# Fitting a nanobody to an acidic surface on an OmpR family regulator

A surface that mixes carboxylates with nonpolar side chains poses a chemical problem: covering the nonpolar groups is favorable, but stripping water from the charges beside them is costly. The site considered here, on a DNA-binding response regulator of the OmpR family, was such a surface, with aspartate and glutamate set among valine, leucine, methionine and alanine on helices and an adjoining loop. Every structure and binding outcome below was predicted by computer, and none was measured.

Target sequence: MRKTVLVVEDEFLIAMDLKLLLERHGWWVLGPAASVEEALALMDEELPAVAILDVTLRDGTVSLVAEALRAEDIPFVVASAYDKPEHVGGEILAGAPNVGKPTDQRLLLAALEQAIYRMNGTSLPLDP

Starting nanobody: EVQLVESGGGLVQPGGSLRLSCAASGFNLEVYRMSWVRQAPGKGLEWVATIRGPFGRTDYVDSVKGRFTISRDNAKKSLYLQMNSLRAEDTAVYYCAKLRFGTGEIDYRGQGTLVTVSS

Co-folded model of the target and the binder:
């Protein structure tokens, strides 16, 4: 199974850093997409297994992408400095894991794996 | 529940115009790639036009370019097909379709509305 991650981020250097990090850790990156329209167009051609969403984009908020992901039962994490990203990007973001900005690499990678694991209806094993 | 209901078909002379409507419910029209497809008597389905994305980017089969315009009104949850300069070969049942992400296959369509172009 190919682990494909959609990256929605409009800051070019941040997006490229994420892409490189994810590729080095065995992920296939869909995007990065810098806008809502670009992200939805990418999804028209290929569904990701998980997504990373920046809450605010220069052209608006990421809520329509989050709607599409939830409609397709695709988990996502949010990269935001806000404690409650749903207050900025809409209620569709409520409950999504927030990996923060700046994003810790280990926390991001773990959150992506955990998001996919939970989507399959299986709880992560607790460490003994 | 997803529902798509087409209307606005009828009998029209060559060179005439019709506007088809599609009432959509049960999903956010703005999120999905939406299409009009048609089926002429005794023929298979033919793709006609698509609208996609929050900015409403459109695409058309070559035979209708310049004559047909797909549009939508997100507030009215409606999709439209304006058909001008109609020809006999445009005679078909027209369907409004919600397309599936990833594959572009028809996820849902309505019952259709008949357009007959005849003298």
């Amino acid at each position: 199974m190919r682990k494909t991650v959609l990256v929605v981020e409009d800051e070019f250097l941040i997006a490229m850093d994420l892409k490189l990090l994810l590729e080095r850790h065995g992920w296939w990156v869909l995007g990065p997409a810098a806008s809502v329209e670009e992200a939805l167009a990418l999804m028209d051609e290929e569904l990701p297994a998980v997504a990373i969403l920046d809450v605010t984009l220069r052209d608006g908020t990421v809520s329509l992408v989050a709607e599409a992901l939830r409609a397709e039962d695709i988990p996502f994490v949010v990269a935001s400095a806000y404690d409650k990203p749903e207050h900025v990007g809409g209620e569709i973001l409520a409950g999504a894991p927030n990996v923060g900005k700046p994003t810790d690499q280990r926390l991001l990678l773990a959150a992506l794996e955990q998001a996919i694991y939970r989507m399959n209806g299986t709880s992560l094993p607790l460490d003994p | 529940e997803v529902q798509l209901v087409e209307s606005g078909g009828g009998l029209v002379q060559p060179g005439g115009s019709l506007r088809l409507s599609c009432a959509a419910s049960g999903f956010n029209l703005e999120v999905y790639r939406m299409s009009w497809v048609r089926q002429a008597p005794g023929k298979g389905l033919e793709w006609v036009a698509t609208i996609r994305g929050p900015f409403g980017r459109t695409d058309y089969v070559d035979s209708v370019k310049g004559r047909f315009t797909i549009s939508r009104d997100n507030a009215k949850k409606s999709l439209y097909l304006q058909m001008n300069s109609l020809r006999a070969e445009d005679t078909a049942v027209y369907y409004c379709a919600k397309l599936r992400f990833g594959t572009g296959e028809i996820d849902y369509r309505g019952q259709g509305t008949l357009v007959t172009v005849s003298s």

Residues were numbered sequentially along each chain, without an antibody numbering scheme. All replacements lay in the nanobody's binding loops, CDR1, CDR2 and CDR3. Each variant was built from and compared with the parent sequence, meaning the best design up to that point.

1. The first variant combined Arg52Val and Pro54His in CDR2. Arg52 had formed a salt bridge with the target's Asp44, while Pro54 had rested against its Val36 and Glu37. The variant was predicted to bind more weakly and was set aside. No reliable bound arrangement emerged, so its contacts were unknown. Valine cannot pair with a carboxylate, which made the loss of the salt bridge a plausible cause, although the histidine could also have contributed.

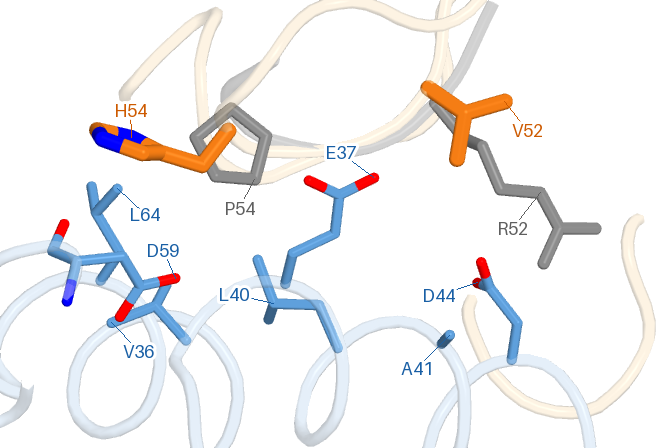
Arg52Val and Pro54His near target Val36, Glu37 and Asp44, with old side chains in gray, new ones in orange and target residues in blue. Only one of the repeated predictions is pictured each time, with dashes for its possible hydrogen bonds; the text counts only contacts that most of the models share.

2. Pro54Phe and Phe55Arg altered neighboring CDR2 residues, both of which had touched target Glu37, with the proline also reaching Val36. Predicted binding weakened, and the parent sequence stayed. The nanobody could not be placed on the target with any certainty. Adding positive charge near an acidic site was evidently no guarantee of improvement, though the effects of the two replacements could not be separated.

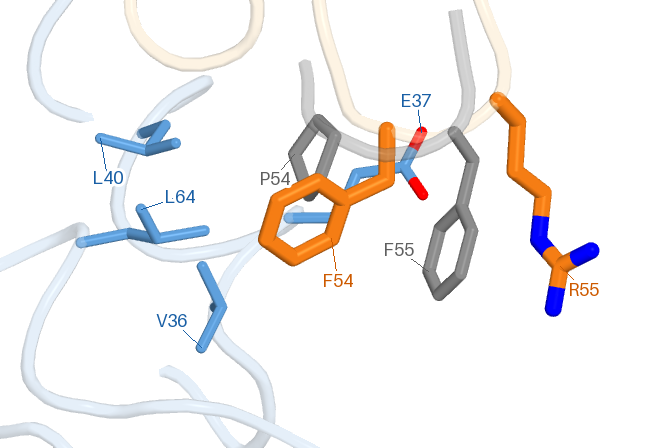
Pro54Phe and Phe55Arg beside target Val36, Glu37, Leu40 and Leu64.

3. Phe101Val shortened a CDR3 side chain whose ring had lain among the target's Leu40, Met43, Asp44, Leu47, Ala68 and Glu72. This variant was predicted to bind far more weakly and was dropped. It yielded no trustworthy complex. Valine is nonpolar too, but it is short and branches close to the backbone, so it probably could not span the patch that the ring had covered.

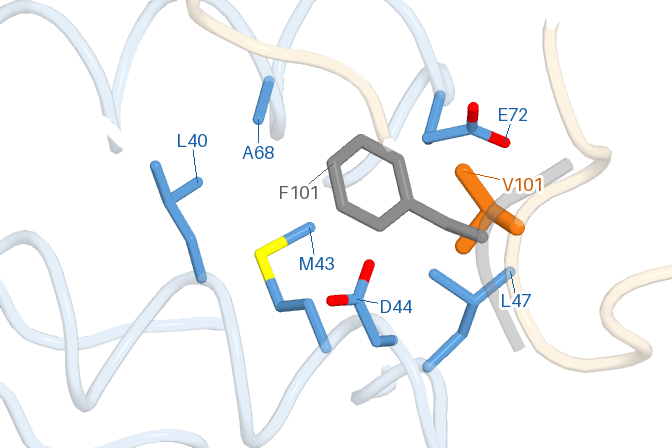
Phe101Val, laid onto the parent's pose, among target Leu40, Met43, Asp44, Leu47, Ala68 and Glu72.

4. Phe55Tyr added a hydroxyl to the CDR2 ring that had leaned on target Glu37. Predicted binding was essentially unchanged, and phenylalanine was retained. The tyrosine lay against target Asp59 instead, and the nanobody's Arg33 gained a salt bridge to target Asp44. The position seemed to accept either aromatic ring, and the extra salt bridge brought no net benefit.

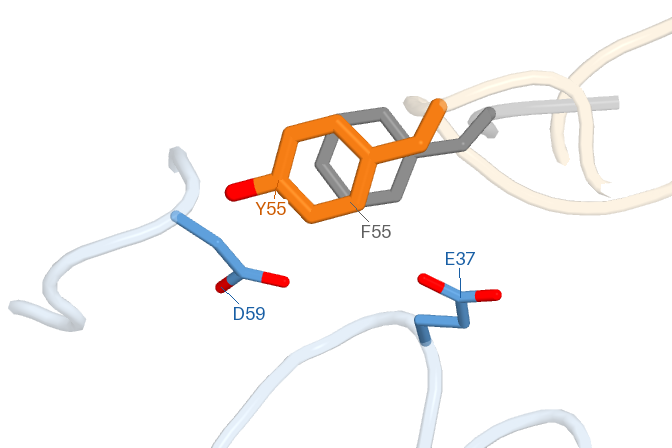
Phe55Tyr with target Glu37 and Asp59.

5. Pro54His and Phe55Asn put polar side chains where the proline had met target Val36 and Glu37 and the phenylalanine had met Glu37. The pair was rejected, since the nanobody was predicted to bind much more weakly. Its position on the target was left uncertain. Losing nonpolar surface from CDR2 may have been responsible, as may a change in loop shape without the proline, but neither replacement was isolated.

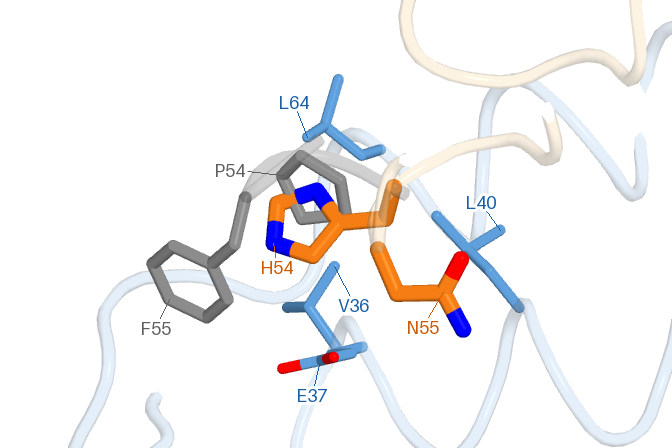
Pro54His and Phe55Asn near target Val36, Glu37, Leu40 and Leu64.

6. In CDR1, Arg33Tyr exchanged an arginine that had lain against target Asp44 for a neutral aromatic residue. A large fall in predicted binding followed, so arginine stayed. There was no dependable structure to inspect. The nanobody's Arg33 and Arg52 had both approached the same aspartate, and a rigid, uncharged ring was probably a poor substitute for a flexible, positive side chain there.

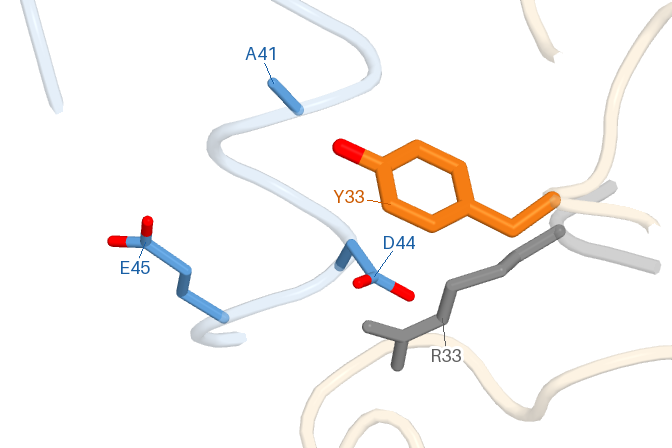
Arg33Tyr beside target Ala41, Asp44 and Glu45.

7. Pro54Ile changed only the CDR2 proline that had contacted target Val36 and Glu37. The variant was predicted to bind about as tightly as the parent sequence and was not adopted. Isoleucine touched the target's Val36 and Asp59, and its backbone formed a hydrogen bond to Glu37. The proline ring therefore appeared dispensable, at least when another aliphatic side chain took its place.

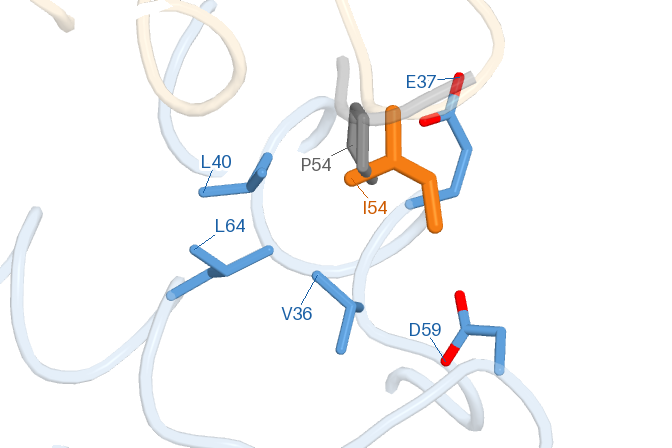
Pro54Ile with target Val36, Glu37, Leu40, Asp59 and Leu64.

8. Gly102Ala added a methyl group in CDR3, where the glycine's backbone had been hydrogen bonded to the backbone of target Met43 and Asp44. This variant was predicted to bind more tightly and became the parent sequence. Alanine preserved those bonds, and the nanobody's Arg33 gained a salt bridge to target Asp44. The same bridge had appeared without benefit in variant 4, so it was an incomplete explanation. Alanine allows fewer backbone conformations than glycine and may have steadied the loop in its bound shape.

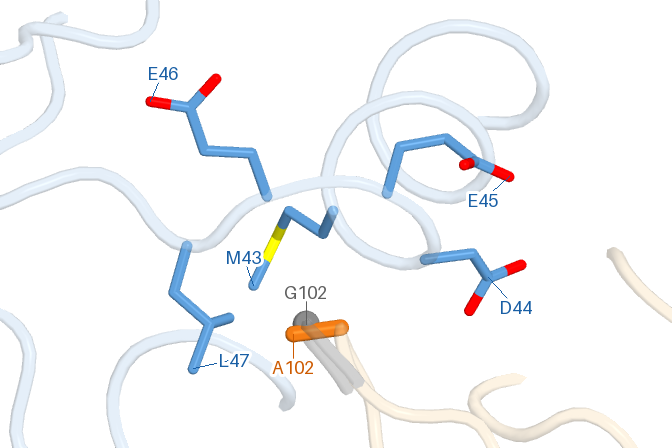
Gly102Ala alongside the target stretch from Met43 to Leu47.

9. Phe55Arg was next made alone, removing a CDR2 ring that in the new parent sequence had rested on target Glu37 and Asp59. Binding was predicted to be far weaker, and the replacement was discarded. No convincing bound orientation was found. Although both target residues were acidic, the earlier tolerance of tyrosine suggested that this position depended more on a flat aromatic surface than on an opposite charge.

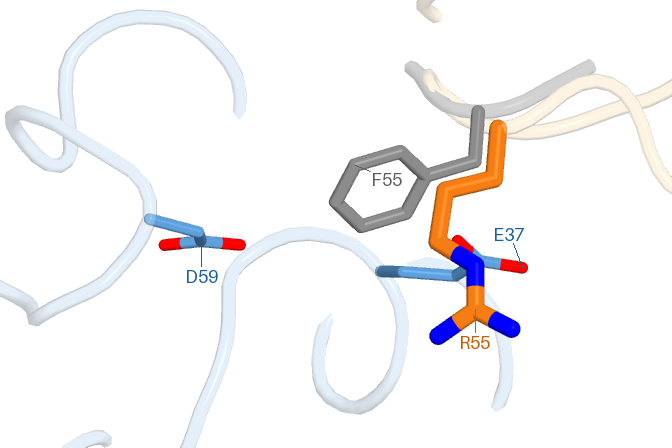
Phe55Arg near target Glu37 and Asp59.

10. Tyr32Phe in CDR1 was paired with Thr103Ser in CDR3. The tyrosine had only grazed target Ala71, and the threonine had made no consistent contact. Together they gave a nanobody predicted to bind more tightly, and both were carried forward. Phe32 settled against target Glu67, Ala68 and Ala71, while Ser103 still had no regular partner. Backbone hydrogen bonds appeared from the nanobody's Asn28, Phe55 and Phe101 to target Glu67, Glu37 and Glu72, respectively. Meanwhile, its Pro54, Arg57 and Phe101 lost packing against target Val36, Glu37 and Leu47, in that order. Removing the hydroxyl may have let the ring sit closer to the helix, but a contribution from the serine could not be excluded.

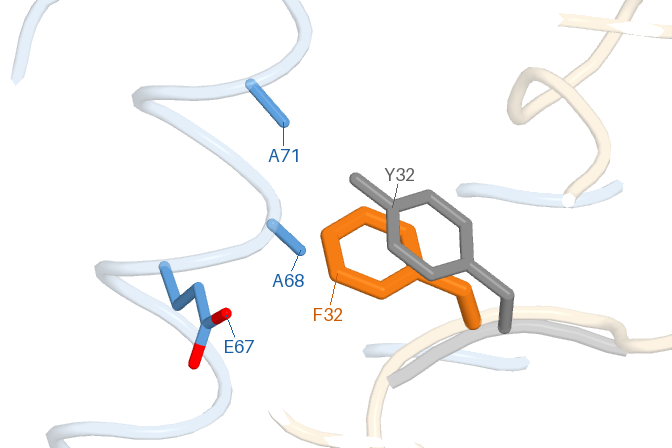
Tyr32Phe with target Glu67, Ala68 and Ala71.

11. Phe101Arg introduced a charge in place of the CDR3 ring that had covered target Leu40, Met43, Asp44, Ala68 and Glu72, with a backbone hydrogen bond to Glu72. The variant was predicted to bind more weakly and was not kept. On the target, arginine formed a salt bridge with Asp44, hydrogen bonded to the Leu40 backbone and touched Met43 and Leu47. Elsewhere, the nanobody's Asn28 and Phe55 lost their backbone hydrogen bonds, and its Phe32 left target Glu67. The new polar contacts apparently did not make up for the ring's broad packing and these other losses.

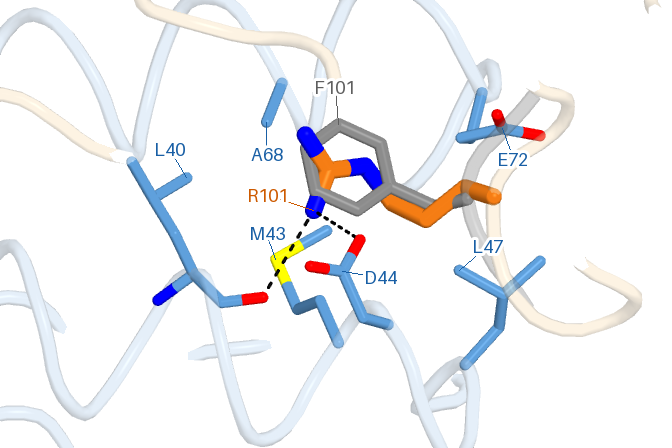
Phe101Arg among target Leu40, Met43, Asp44, Leu47, Ala68 and Glu72.

12. Asn28Trp enlarged a CDR1 residue that had touched target Leu64 and Glu67 and had hydrogen bonded to that glutamate through both side chain and backbone. Weaker binding was predicted, leaving the parent sequence in place. Tryptophan spread over target Ser63, Leu64 and Glu67 but made neither bond, and the backbone bond from the nanobody's Phe55 to target Glu37 also disappeared. Wider coverage was probably a poor exchange for hydrogen bonding to the glutamate.

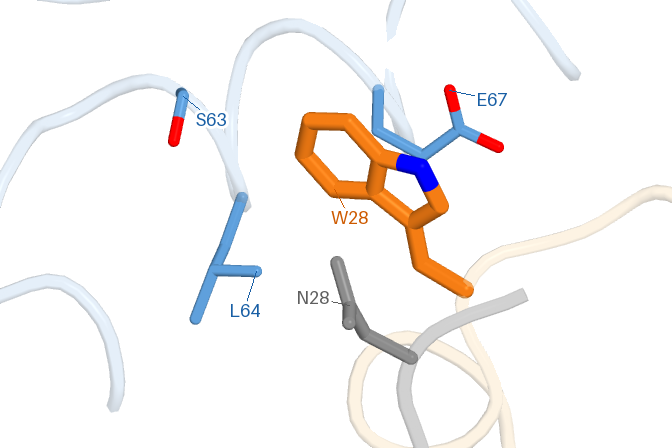
Asn28Trp beside target Ser63, Leu64 and Glu67.

13. Arg100Glu reversed the charge of a CDR3 residue that had formed a salt bridge with target Glu72. The resulting nanobody was predicted to bind far more weakly and went no further. Its complex was too uncertain to interpret. The likeliest reason was electrostatic, since the replacement would both remove an attraction and bring a carboxylate toward an already negative surface.

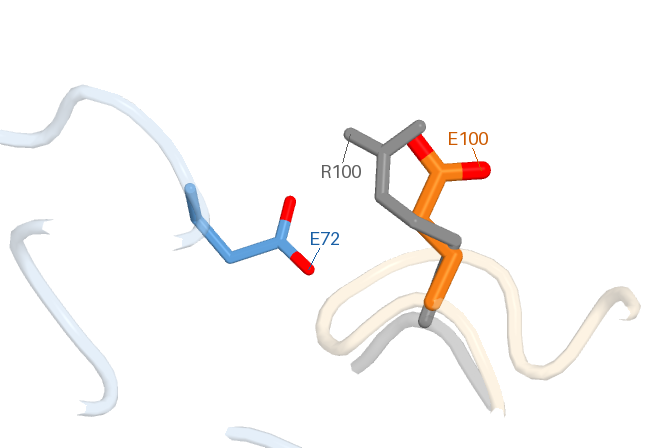
Arg100Glu, laid onto the parent's pose, with target Glu72.

14. Arg33Tyr in CDR1 was combined with Pro54Met in CDR2. The arginine had both packed against and formed a salt bridge with target Asp44, and the proline had contacted target Glu37 and Leu40. Predicted binding dropped sharply, and neither replacement was kept. The modelling did not settle on a bound structure. Arg33Tyr alone had caused a large loss in variant 6 and could have accounted for this one, leaving the effect of methionine unknown.

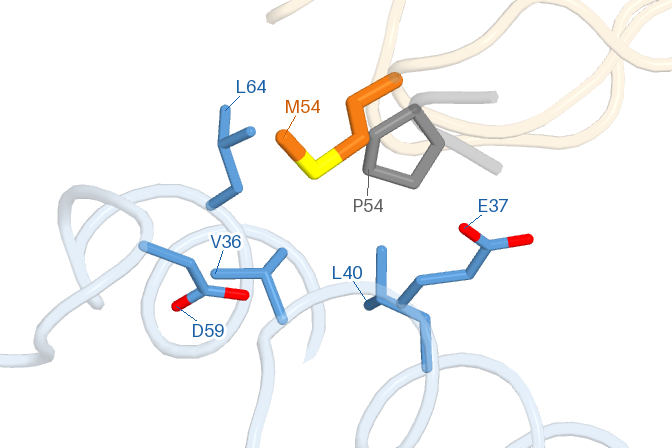
Pro54Met near target Val36, Glu37, Leu40, Asp59 and Leu64.

15. Asn28Ser shortened the CDR1 asparagine that had lain against target Leu64 and Glu67 and hydrogen bonded to the latter. With serine, the nanobody was predicted to bind more tightly, and this variant became the parent sequence. Both the side-chain and backbone bonds to target Glu67 survived, although the packing did not. Taken with the tryptophan result, this suggested that hydrogen bonding mattered more than bulk here, and that a small hydroxyl-bearing side chain supplied it with an easier fit.

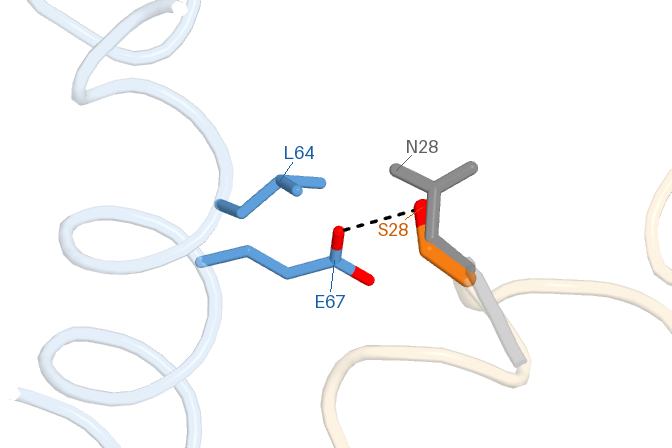
Asn28Ser with target Leu64 and Glu67.

16. Arg57Thr in CDR2 accompanied Ala102Pro in CDR3. The arginine had formed a salt bridge with target Glu37, while the alanine had touched target Leu47 and shared a backbone hydrogen bond with Met43. The combination was predicted to bind more weakly and was set aside. Threonine only brushed target Glu37, and proline lay against target Asp44, Glu45 and Leu47 without the bond to Met43. The missing salt bridge could have been responsible, as could proline, which constrains the backbone and has no amide hydrogen to donate.

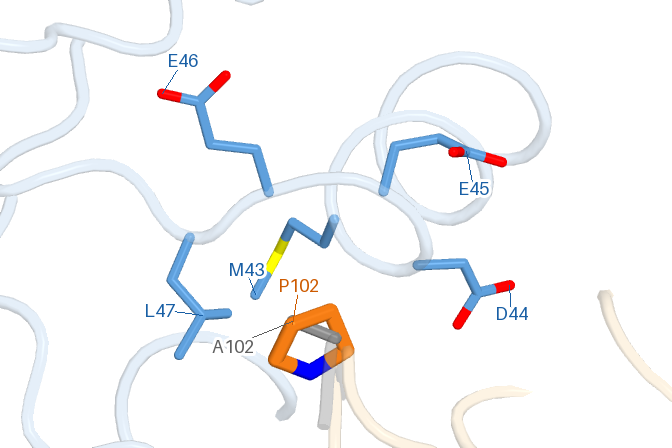
Ala102Pro alongside target Met43, Asp44, Glu45, Glu46 and Leu47.

17. Ala102Asn changed the same CDR3 alanine alone, at its contacts with target Leu47 and the Met43 backbone. There was no appreciable difference in predicted binding, so alanine remained. Asparagine still touched target Leu47 and formed a hydrogen bond to the backbone of Glu45 in place of the one to Met43. One polar contact seemed to have compensated for the other, an option that proline's side chain lacked.

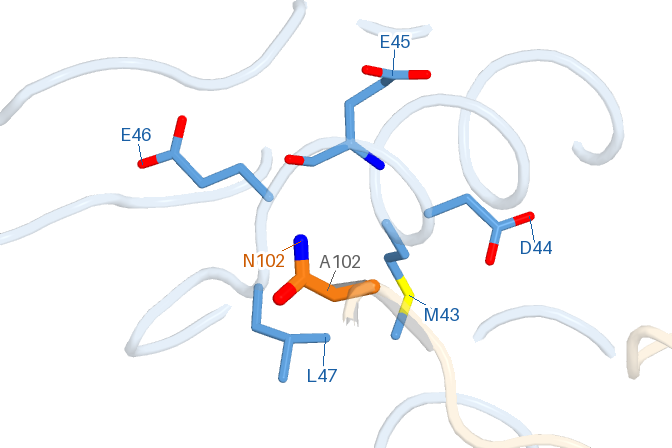
Ala102Asn beside target residues Met43 through Leu47.

18. Phe101Met put a flexible nonpolar chain in place of the CDR3 ring that had contacted target Leu40, Met43, Asp44, Ala68 and Glu72. The prediction was for weaker binding, and phenylalanine stayed. Methionine retained contact with the target's Met43, Ala68 and Glu72, including the backbone hydrogen bond to Glu72, but no longer reached Leu40 or Asp44. The salt bridge from the nanobody's Arg57 to target Glu37 was also lost. As with valine and arginine, the side chain probably lacked the breadth to fill this patch.

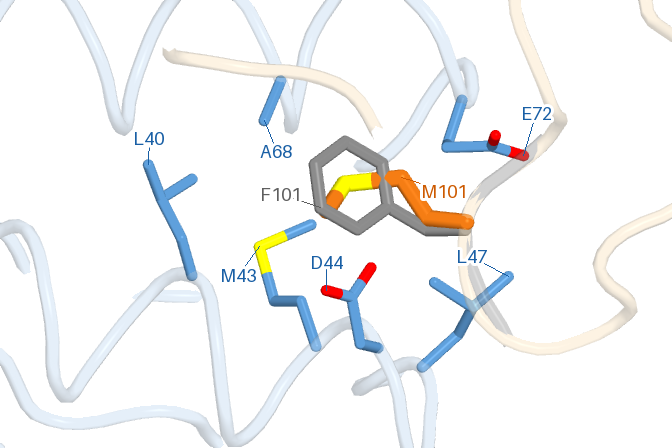
Phe101Met among target Leu40, Met43, Asp44, Leu47, Ala68 and Glu72.

The best design overall was variant 15, which carried Asn28Ser, Tyr32Phe, Gly102Ala and Thr103Ser. It was predicted to bind far more tightly than the starting nanobody, and its interface was modelled with confidence.

Final nanobody: EVQLVESGGGLVQPGGSLRLSCAASGFSLEVFRMSWVRQAPGKGLEWVATIRGPFGRTDYVDSVKGRFTISRDNAKKSLYLQMNSLRAEDTAVYYCAKLRFASGEIDYRGQGTLVTVSS

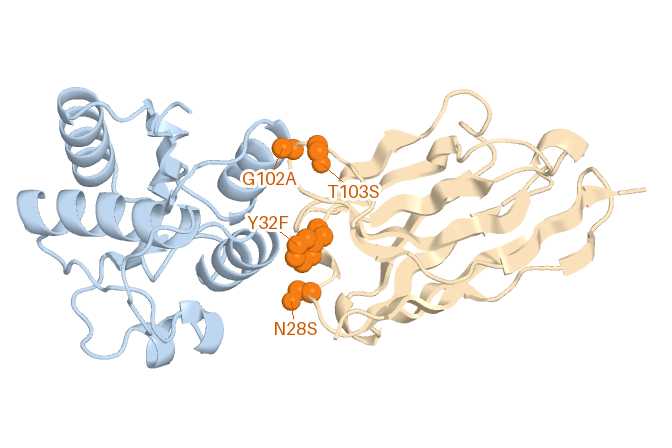
The whole final complex, with the target in pale blue, the nanobody in pale orange and the side chains that differ from the start as orange spheres.

For this target, the predictions favored a broad aromatic contact accompanied by well-placed positive charges. The nanobody's Phe101 covered the patch around target Leu40, Met43 and Ala68, and was preferred to valine, methionine and arginine. Its Arg33 and Arg52 paired with target Asp44, Arg57 with target Glu37, and Arg100 with target Glu72. The case for arginine was clearest at positions 33 and 100, because 52 and 57 were changed only alongside other residues.

Elsewhere on the nanobody, the predictions favored a small hydrogen-bonding residue at 28, facing target Glu67, and an aromatic ring at 55. Position 54 accepted proline or isoleucine, and position 102 did best with alanine or asparagine beside the target's backbone. Phenylalanine at 32, against target Ala68 and Ala71, was favored in combination with serine at 103. The changes to avoid were tryptophan at 28, tyrosine at 33, a negative charge at 100, and arginine in place of the rings at 55 or 101, even with the target's carboxylates close by.